A minibinder against a methyltransferase DNA binding domain protein

The starting design was a 64-residue minibinder that rested its third and fourth helices against a patch of helix and loop on its target, a methylated-DNA-[protein]-cysteine S-methyltransferase DNA binding domain-containing protein. Every structure described here was a computed model, and every binding outcome was predicted from such models rather than measured.

Target sequence: MAGLEAGRTHGRTTGAAADGATAGTDRTALAAEYATSVLALVRQIPAARAMTYGLVAEVVAESLHRGGPRQVGQVLAGSSGVDDDGAPVPWWRVVNAAGSPPAHHLDAALTELRAEGCPLSRDGRRVDLRRAVWFPESDTPDR

Starting binder sequence: NVSEEELEELYKGIPEEEVEFLEKLRKYDPEEFYFLIERLRKLSPRNRKRLVRLYKSEYGELVN

Folding the sequences together gives this model.
């Protein structure tokens, strides 16, 4: 078969897609690794407890050496309430440094936080982080 | 309560400005101070710094 079939068939499309995806796959894999780490940490936050975006970012950066609170917020917004395996993610347990849940989901977040018994500010619109803040435990030598 | 030796250990790595805050808290609101101490005992040194930083941010605004 002269070259017509070989010139533009599945083989080249499949190969080109695989080759073209290699560099994009590396960036996608790094983004997926970060998102997975953020979501895994957030899933560990117990009911009635909370973390800040900055604190989540600091904890993830201890192992991944990258990221910040804005990236954490982007991961949570993009998750639509589930992780890559479809498991629910308690996004309402992550708030800003003032204890405020995301403004565009404020009422939904506060409803969840109240249902869990999370300590809230006197006006009920922020998490009382002095009481509610949670840290993942680590096996740290006694110091 | 808490010995000075234990306080020295719990205060390891905490910036001086935040230690000054902790000593003011101890003097002017000892019940809150000892509640915070109980939490610090259960945390790693790294997480102690994080909790104290957060506490100062919230509490300091209220006392200023």
């Amino acid at each position: 078969m002269a070259g017509l079939e070989a010139g533009r068939t599945h083989g080249r499309t499949t190969g080109a897609a695989a080759d073209g995806a290699t560099a994009g796959t590396d960036r996608t894999a790094l983004a997926a690794e970060y998102a997975t780490s953020v979501l895994a940490l957030v899933r560990q936050i117990p009911a009635a407890r909370a973390m800040t975006y900055g604190l989540v970012a600091e904890v993830v950066a201890e192992s991944l050496h990258r990221g910040g609170p804005r990236q954490v917020g982007q991961v949570l917004a993009g998750s639509s309430g589930v992780d890559d395996d479809g498991a629910p993610v308690p996004w309402w347990r992550v708030v800003n440094a003032a204890g405020s849940p995301p403004a565009h989901h404020l009422d939904a977040a506060l409803t969840e936080l109240r249902a869990e018994g999370c300590p809230l500010s006197r006006d009920g619109r922020r998490v009382d982080l002095r009481r509610a803040v949670w840290f993942p435990e680590s096996d740290t030598p006694d110091r | 309560n808490v010995s000075e030796e234990e306080l020295e250990e719990l205060y390891k790595g905490i910036p001086e400005e935040e230690v000054e805050f902790l000593e003011k808290l101890r003097k002017y609101d000892p019940e809150e101070f000892y509640f915070l101490i109980e939490r610090l005992r259960k945390l790693s040194p790294r997480n102690r710094k994080r909790l104290v930083r957060l506490y100062k941010s919230e509490y300091g605004e209220l006392v200023n």

On one side of the site, binder R46, R50 and R53 formed salt bridges with an acidic pair, target E58 and E62. In the middle, binder L43, N47, R50 and L51 gathered around the ring of target F135. On the other side, target R130 and R131 presented a basic surface to binder E32, F35, L54, Y55, E58 and Y59, while binder R39 hydrogen-bonded to the nearby target backbone. This design was the first running best, and each mutation was made on the running best of the moment.

The first design carried R50H. The binder's arginine had lain against target L55 and F135 while pairing with target E58 and E62. The modelled interaction became much weaker, and no reliable pose emerged. Histidine is shorter and mostly uncharged, so it probably could not replace the salt bridges.

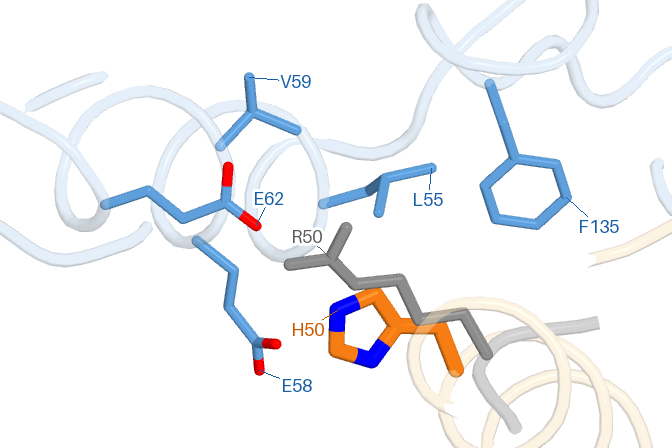
R50H is shown with the old side chain in gray, the new one in orange, and target L55, E58, V59, E62 and F135 in blue. Dashes in these pictures mark polar contacts in a single prediction; the description keeps to bonds found in a majority of the models.

L51P changed the neighboring binder leucine, which also touched target F135. This design was predicted to bind far more weakly and could not be placed with confidence. Proline lacks the amide hydrogen that a helix needs, so it may have distorted the fourth helix as well as removing a hydrophobic contact.

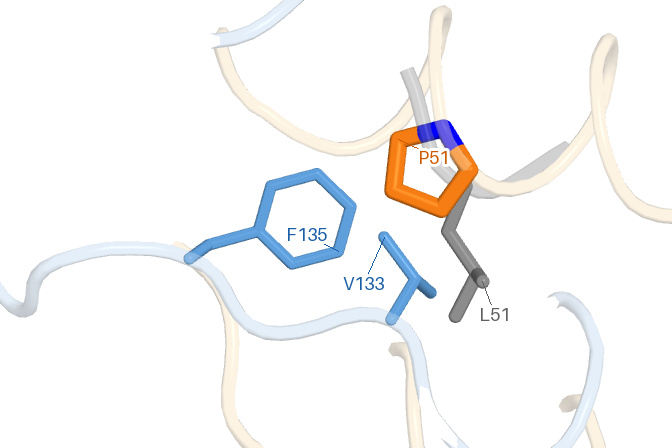
L51P is overlaid on the earlier design's pose, beside target V133 and F135.

In the binder's third helix, F35Y added a hydroxyl to a ring that rested on target R131. The mutation was predicted to be helpful and was carried forward in the new running best. Tyrosine kept the same packing, an arrangement that suits an aromatic ring and an arginine. Elsewhere, binder E58 came near the like-charged target D128. Neither observation explained the gain.

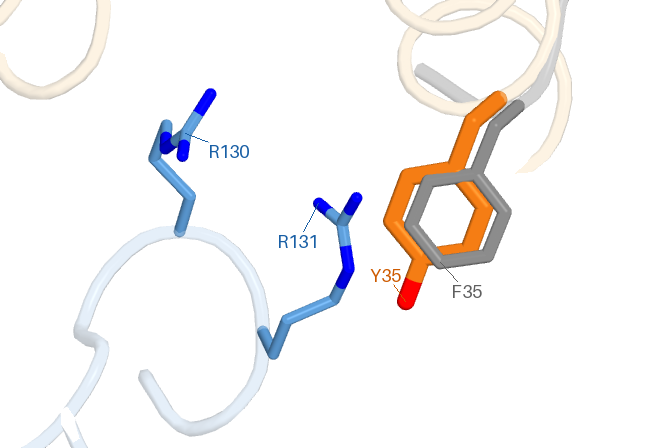
F35Y is shown beside target R130 and R131.

R50K substituted another positive side chain for the binder arginine that spanned target L55, F135, E58 and E62. The design was far inferior by the score, and its position on the target was uncertain. Charge alone was apparently insufficient: lysine lacks the flat guanidinium group with which arginine can pack and donate hydrogen bonds in several directions.

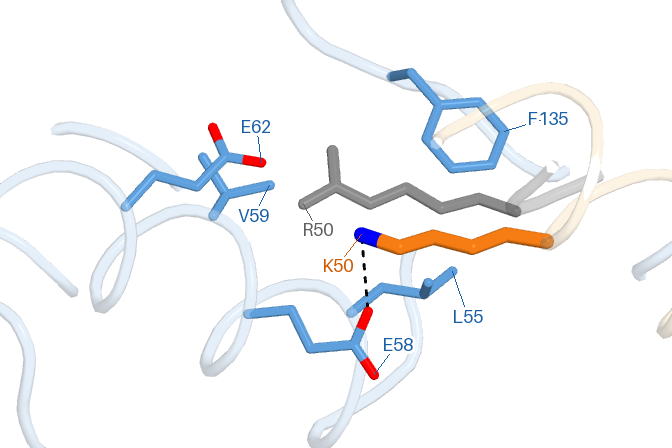
R50K is shown among target L55, E58, V59, E62 and F135.

E32R reversed the charge of a binder glutamate that, in the running best, paired with both target R130 and R131. Predicted binding fell sharply, with no dependable pose. The likely cause was the exchange of attraction for repulsion beside the target's arginines.

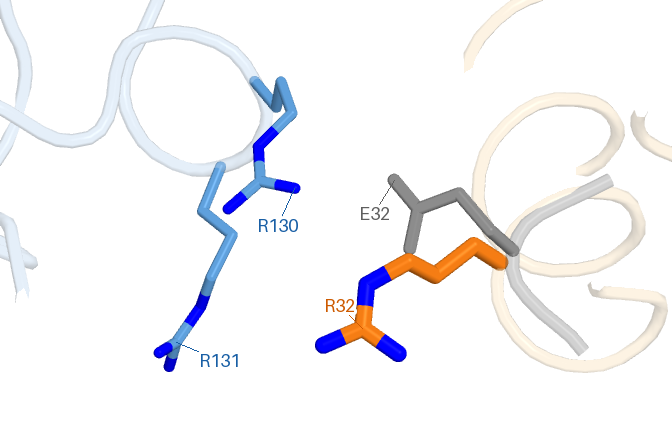
E32R appears next to target R130 and R131.

R50V put a small, branched hydrocarbon where binder R50 had joined target L55 and F135 to the acidic pair. It was predicted to be very harmful. Valine still touched target L55 and F135, but the salt bridges were gone and the binder shifted, separating its E32 and L54 from target R130. Nonpolar contact at this position seemed unable to hold the original arrangement.

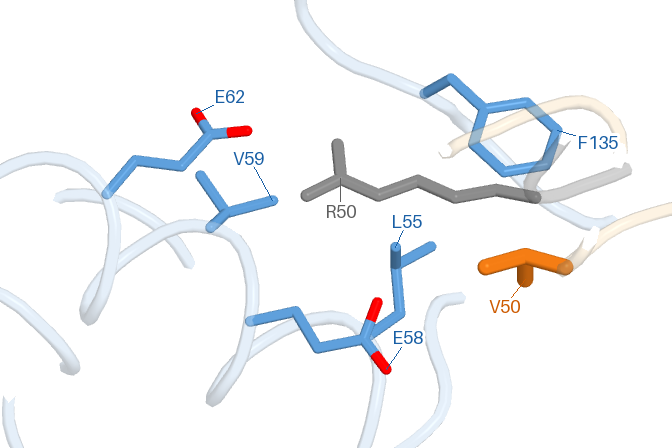
R50V is drawn with target L55, E58, V59, E62 and F135.

The next design introduced N47H in the binder's fourth helix, where asparagine lay against target F135 and hydrogen-bonded to target E137. The modelled interaction weakened greatly. No trustworthy placement was available to show why, although the bulkier ring may have been unable to fit beside F135 and preserve the hydrogen bond.

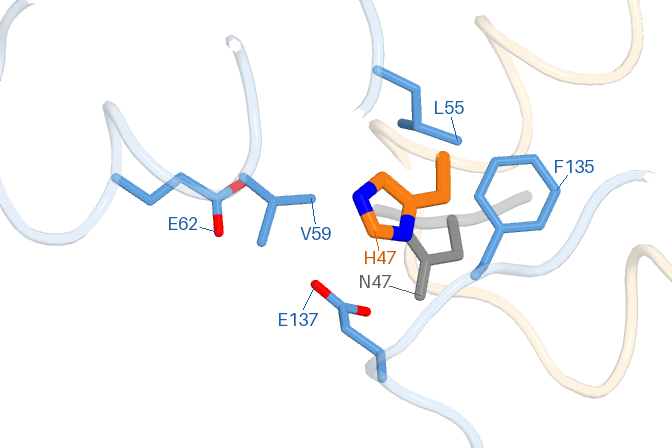
N47H is shown with target L55, V59, E62, F135 and E137.

L43V shortened a leucine in the loop between the binder's two contacting helices, another partner of target F135. This design was inferior by the score. Valine touched target S138 instead; binder R46 gained a salt bridge to target E137, and binder L54 lost contact with target R130. The shorter side chain probably could not reach F135, and the new contacts did not appear to compensate.

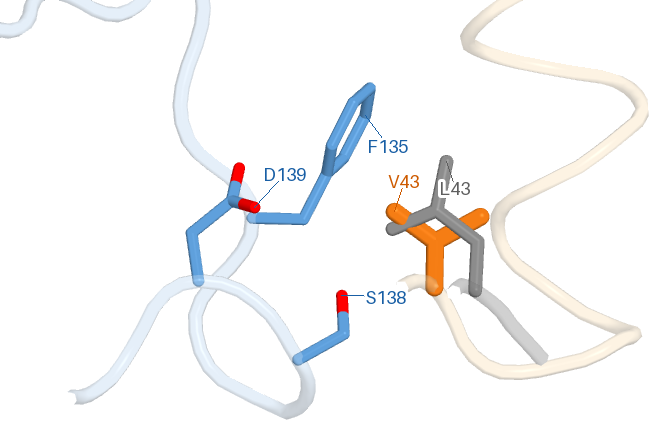
L43V appears beside target F135, S138 and D139.

R53E placed an acid where the binder had formed a salt bridge with target E58. The design was predicted to bind more weakly. The new glutamate found no lasting partner, consistent with the loss of a useful ion pair at a negatively charged part of the target.

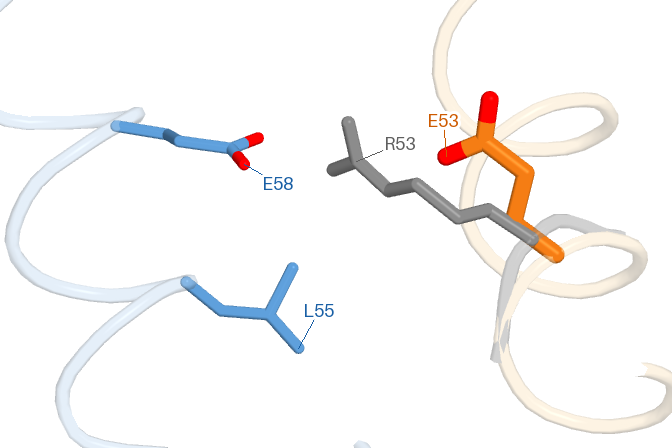
R53E is drawn with target L55 and E58.

K42R altered a lysine in the binder's third helix that had no persistent contact with the target. The mutation was predicted to be harmless but brought no clear benefit, and it was not retained. Arginine likewise stayed unengaged, which probably explained the indifference.

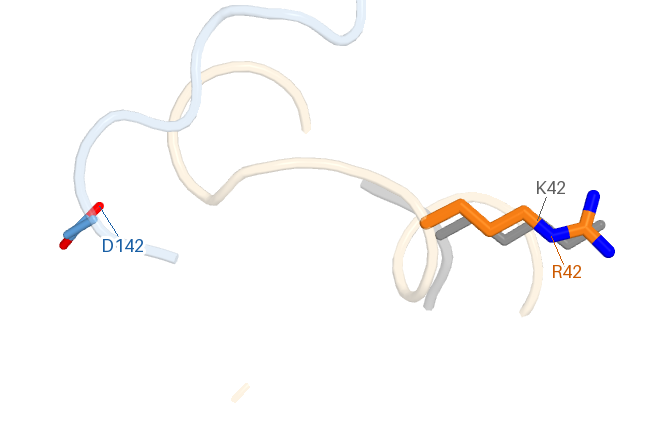
K42R is shown with target D142.

R39I replaced the binder arginine that hydrogen-bonded to the backbone of target R130 and V133 while lying near the positive charge of target R49. The modelled interaction became far weaker, and the pose was left in doubt. An isoleucine side chain cannot donate hydrogen bonds, and those bonds were probably worth more than any relief from repulsion.

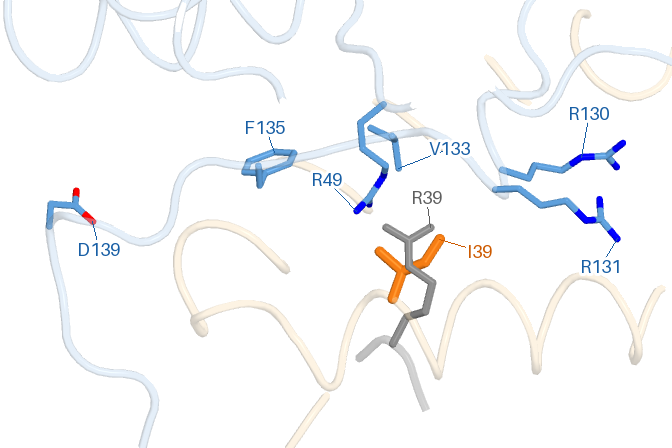
R39I is shown among target R49, R130, R131, V133, F135 and D139.

R50A cut back to a methyl group the binder side chain that had reached target L55, F135, E58 and E62. Much weaker binding was predicted, without a well-defined complex. Alanine presumably gave up the salt bridges and most of the packing together.

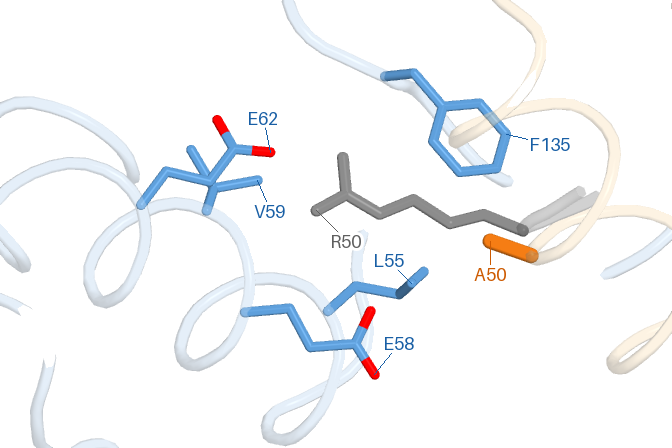
R50A appears with target L55, E58, V59, E62 and F135.

With R50Q, a neutral amide took the place of the same arginine between the target's acidic pair and F135. By the score, this design was greatly inferior, and the binder had no convincing placement. Glutamine can form hydrogen bonds, but it probably lacked the reach and charge to engage both glutamates.

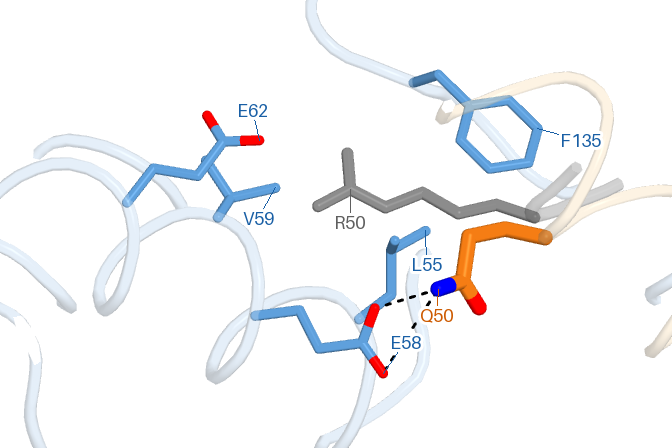
R50Q is drawn beside target L55, E58, V59, E62 and F135.

R50M put a long, flexible, nonpolar chain in place of that arginine, with its packing on target L55 and F135 and its salt bridges. The mutation was predicted to be strongly harmful, and its contacts could not be assigned reliably. Methionine resembles the stem of arginine, so the result suggested that the charged tip was needed too.

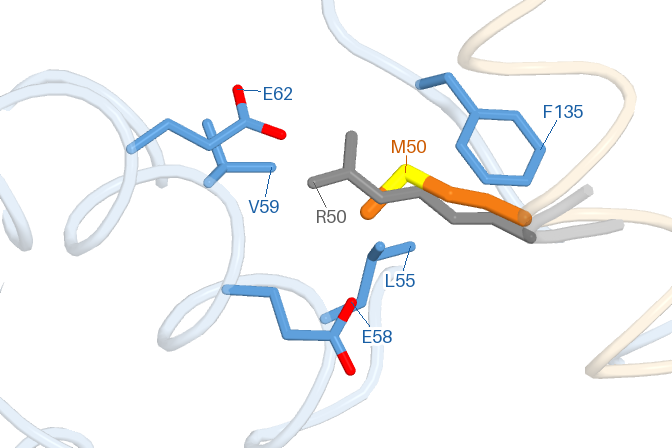
R50M is shown near target L55, E58, V59, E62 and F135.

Y55R changed a tyrosine in the binder's fourth helix that leaned on target R130. The modelled interaction got weaker. Arginine still touched R130, but now brought like charges together. Binder E32 and Y35 lost their contacts with target R131 and packed against R130, while binder L54 lost touch with R130. Repulsion probably unsettled this side of the interface.

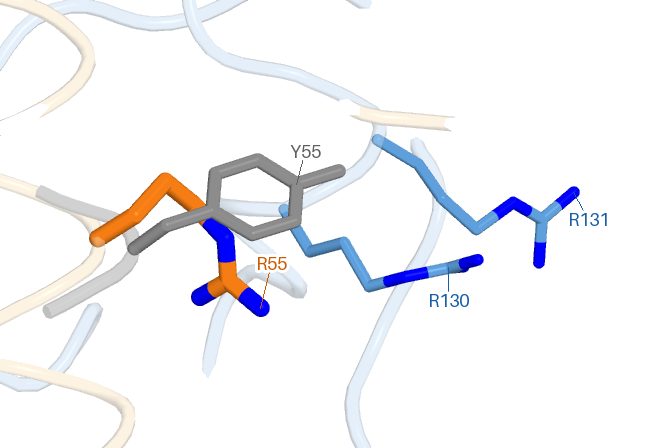
Y55R appears beside target R130 and R131.

L43Y installed a large aromatic residue at the binder loop position that contacted target F135. Weaker binding was predicted. Tyrosine maintained that packing, so the contacts gave no clear explanation; leucine may simply have matched the space better than either a larger or a smaller residue.

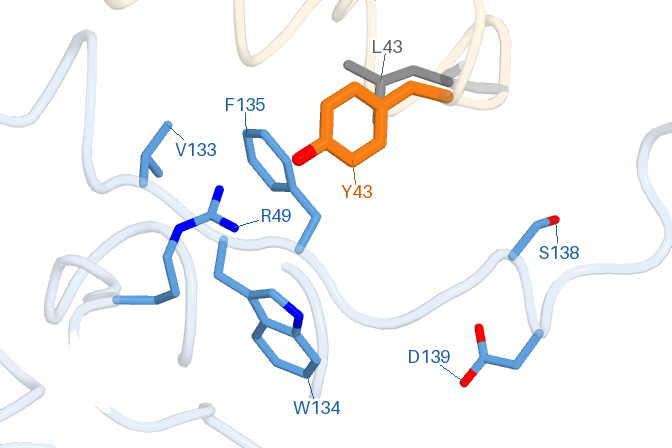
L43Y is shown among target R49, V133, W134, F135, S138 and D139.

E32Y exchanged the binder glutamate that bridged target R130 and R131 for an uncharged ring. The design proved far inferior by the score. Tyrosine lay against target R130, and binder Y55 gained a hydrogen bond to that residue's backbone, but the salt bridges disappeared. Together with E32R, this pointed to a need for negative charge at the position.

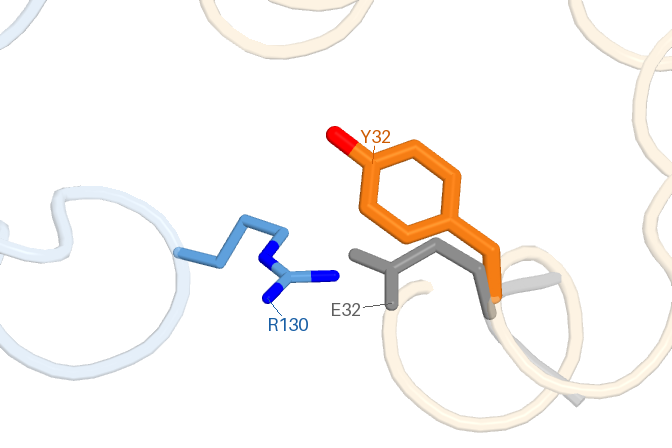
E32Y is shown beside target R130, with the old binder overlaid on the new pose.

Y55F removed the hydroxyl from the binder tyrosine resting on target R130. The design was predicted to bind much more tightly and became the running best, now carrying both F35Y and Y55F. Phenylalanine preserved the packing, and no new contact accounted for the gain. One possibility was that the hydroxyl, which had no steady hydrogen bond to the target in the previous running best, had been costly to remove from water.

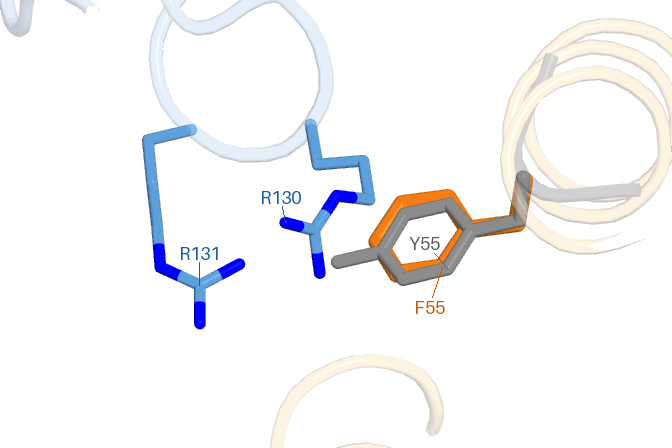
Y55F is drawn with target R130 and R131.

Y35Q replaced the binder ring lying on target R131 with a flexible amide. The modelled interaction weakened considerably, and the mutation was discarded. Glutamine made only glancing contact with R131, suggesting that the broad face shared by phenylalanine and tyrosine mattered here.

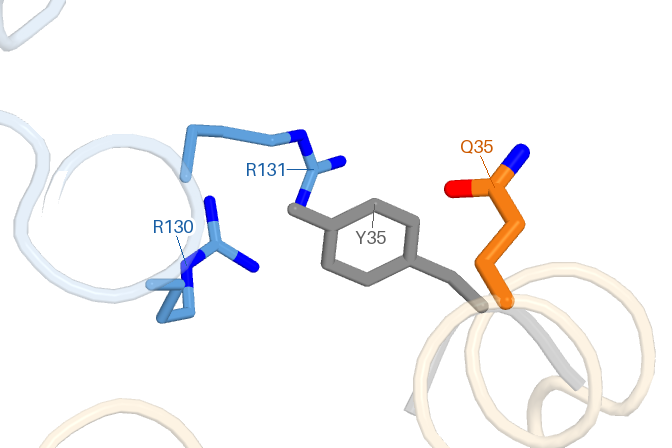
Y35Q is shown next to target R130 and R131.

The best design overall differed from the start by F35Y and Y55F. It was far superior to the starting design by the score, and its interface was predicted with confidence.

Final binder sequence: NVSEEELEELYKGIPEEEVEFLEKLRKYDPEEFYYLIERLRKLSPRNRKRLVRLFKSEYGELVN

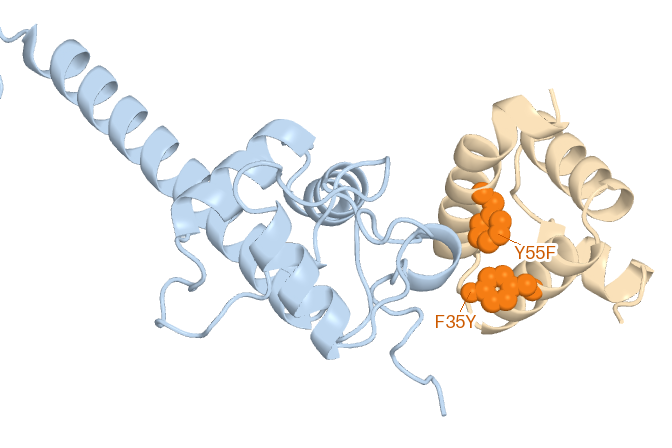
The whole final complex is shown with the target in pale blue, the binder in pale orange, and the side chains changed by F35Y and Y55F as orange spheres.

Taken together, the predictions favored a binder that met each charged flank of the site with the opposite charge and fitted closely around target F135 between them. Facing target E58 and E62, they favored arginine at binder position 53 and especially at 50, where histidine, lysine, valine, alanine, glutamine and methionine were all much poorer. Around target F135, they favored leucines at binder positions 43 and 51 and a compact asparagine at 47. Binder R46, L54, E58 and Y59 also made contacts, but their importance was untested.

At target R130 and R131, the predictions favored glutamate at binder position 32 for salt bridges, arginine at 39 for hydrogen bonds to the target backbone, and aromatic rings to lie against the arginines: tyrosine at 35 and phenylalanine at 55. They disfavored reversing or removing paired charges, replacing those rings with flexible polar chains, resizing the side chains around target F135, and putting proline into the binder's fourth helix.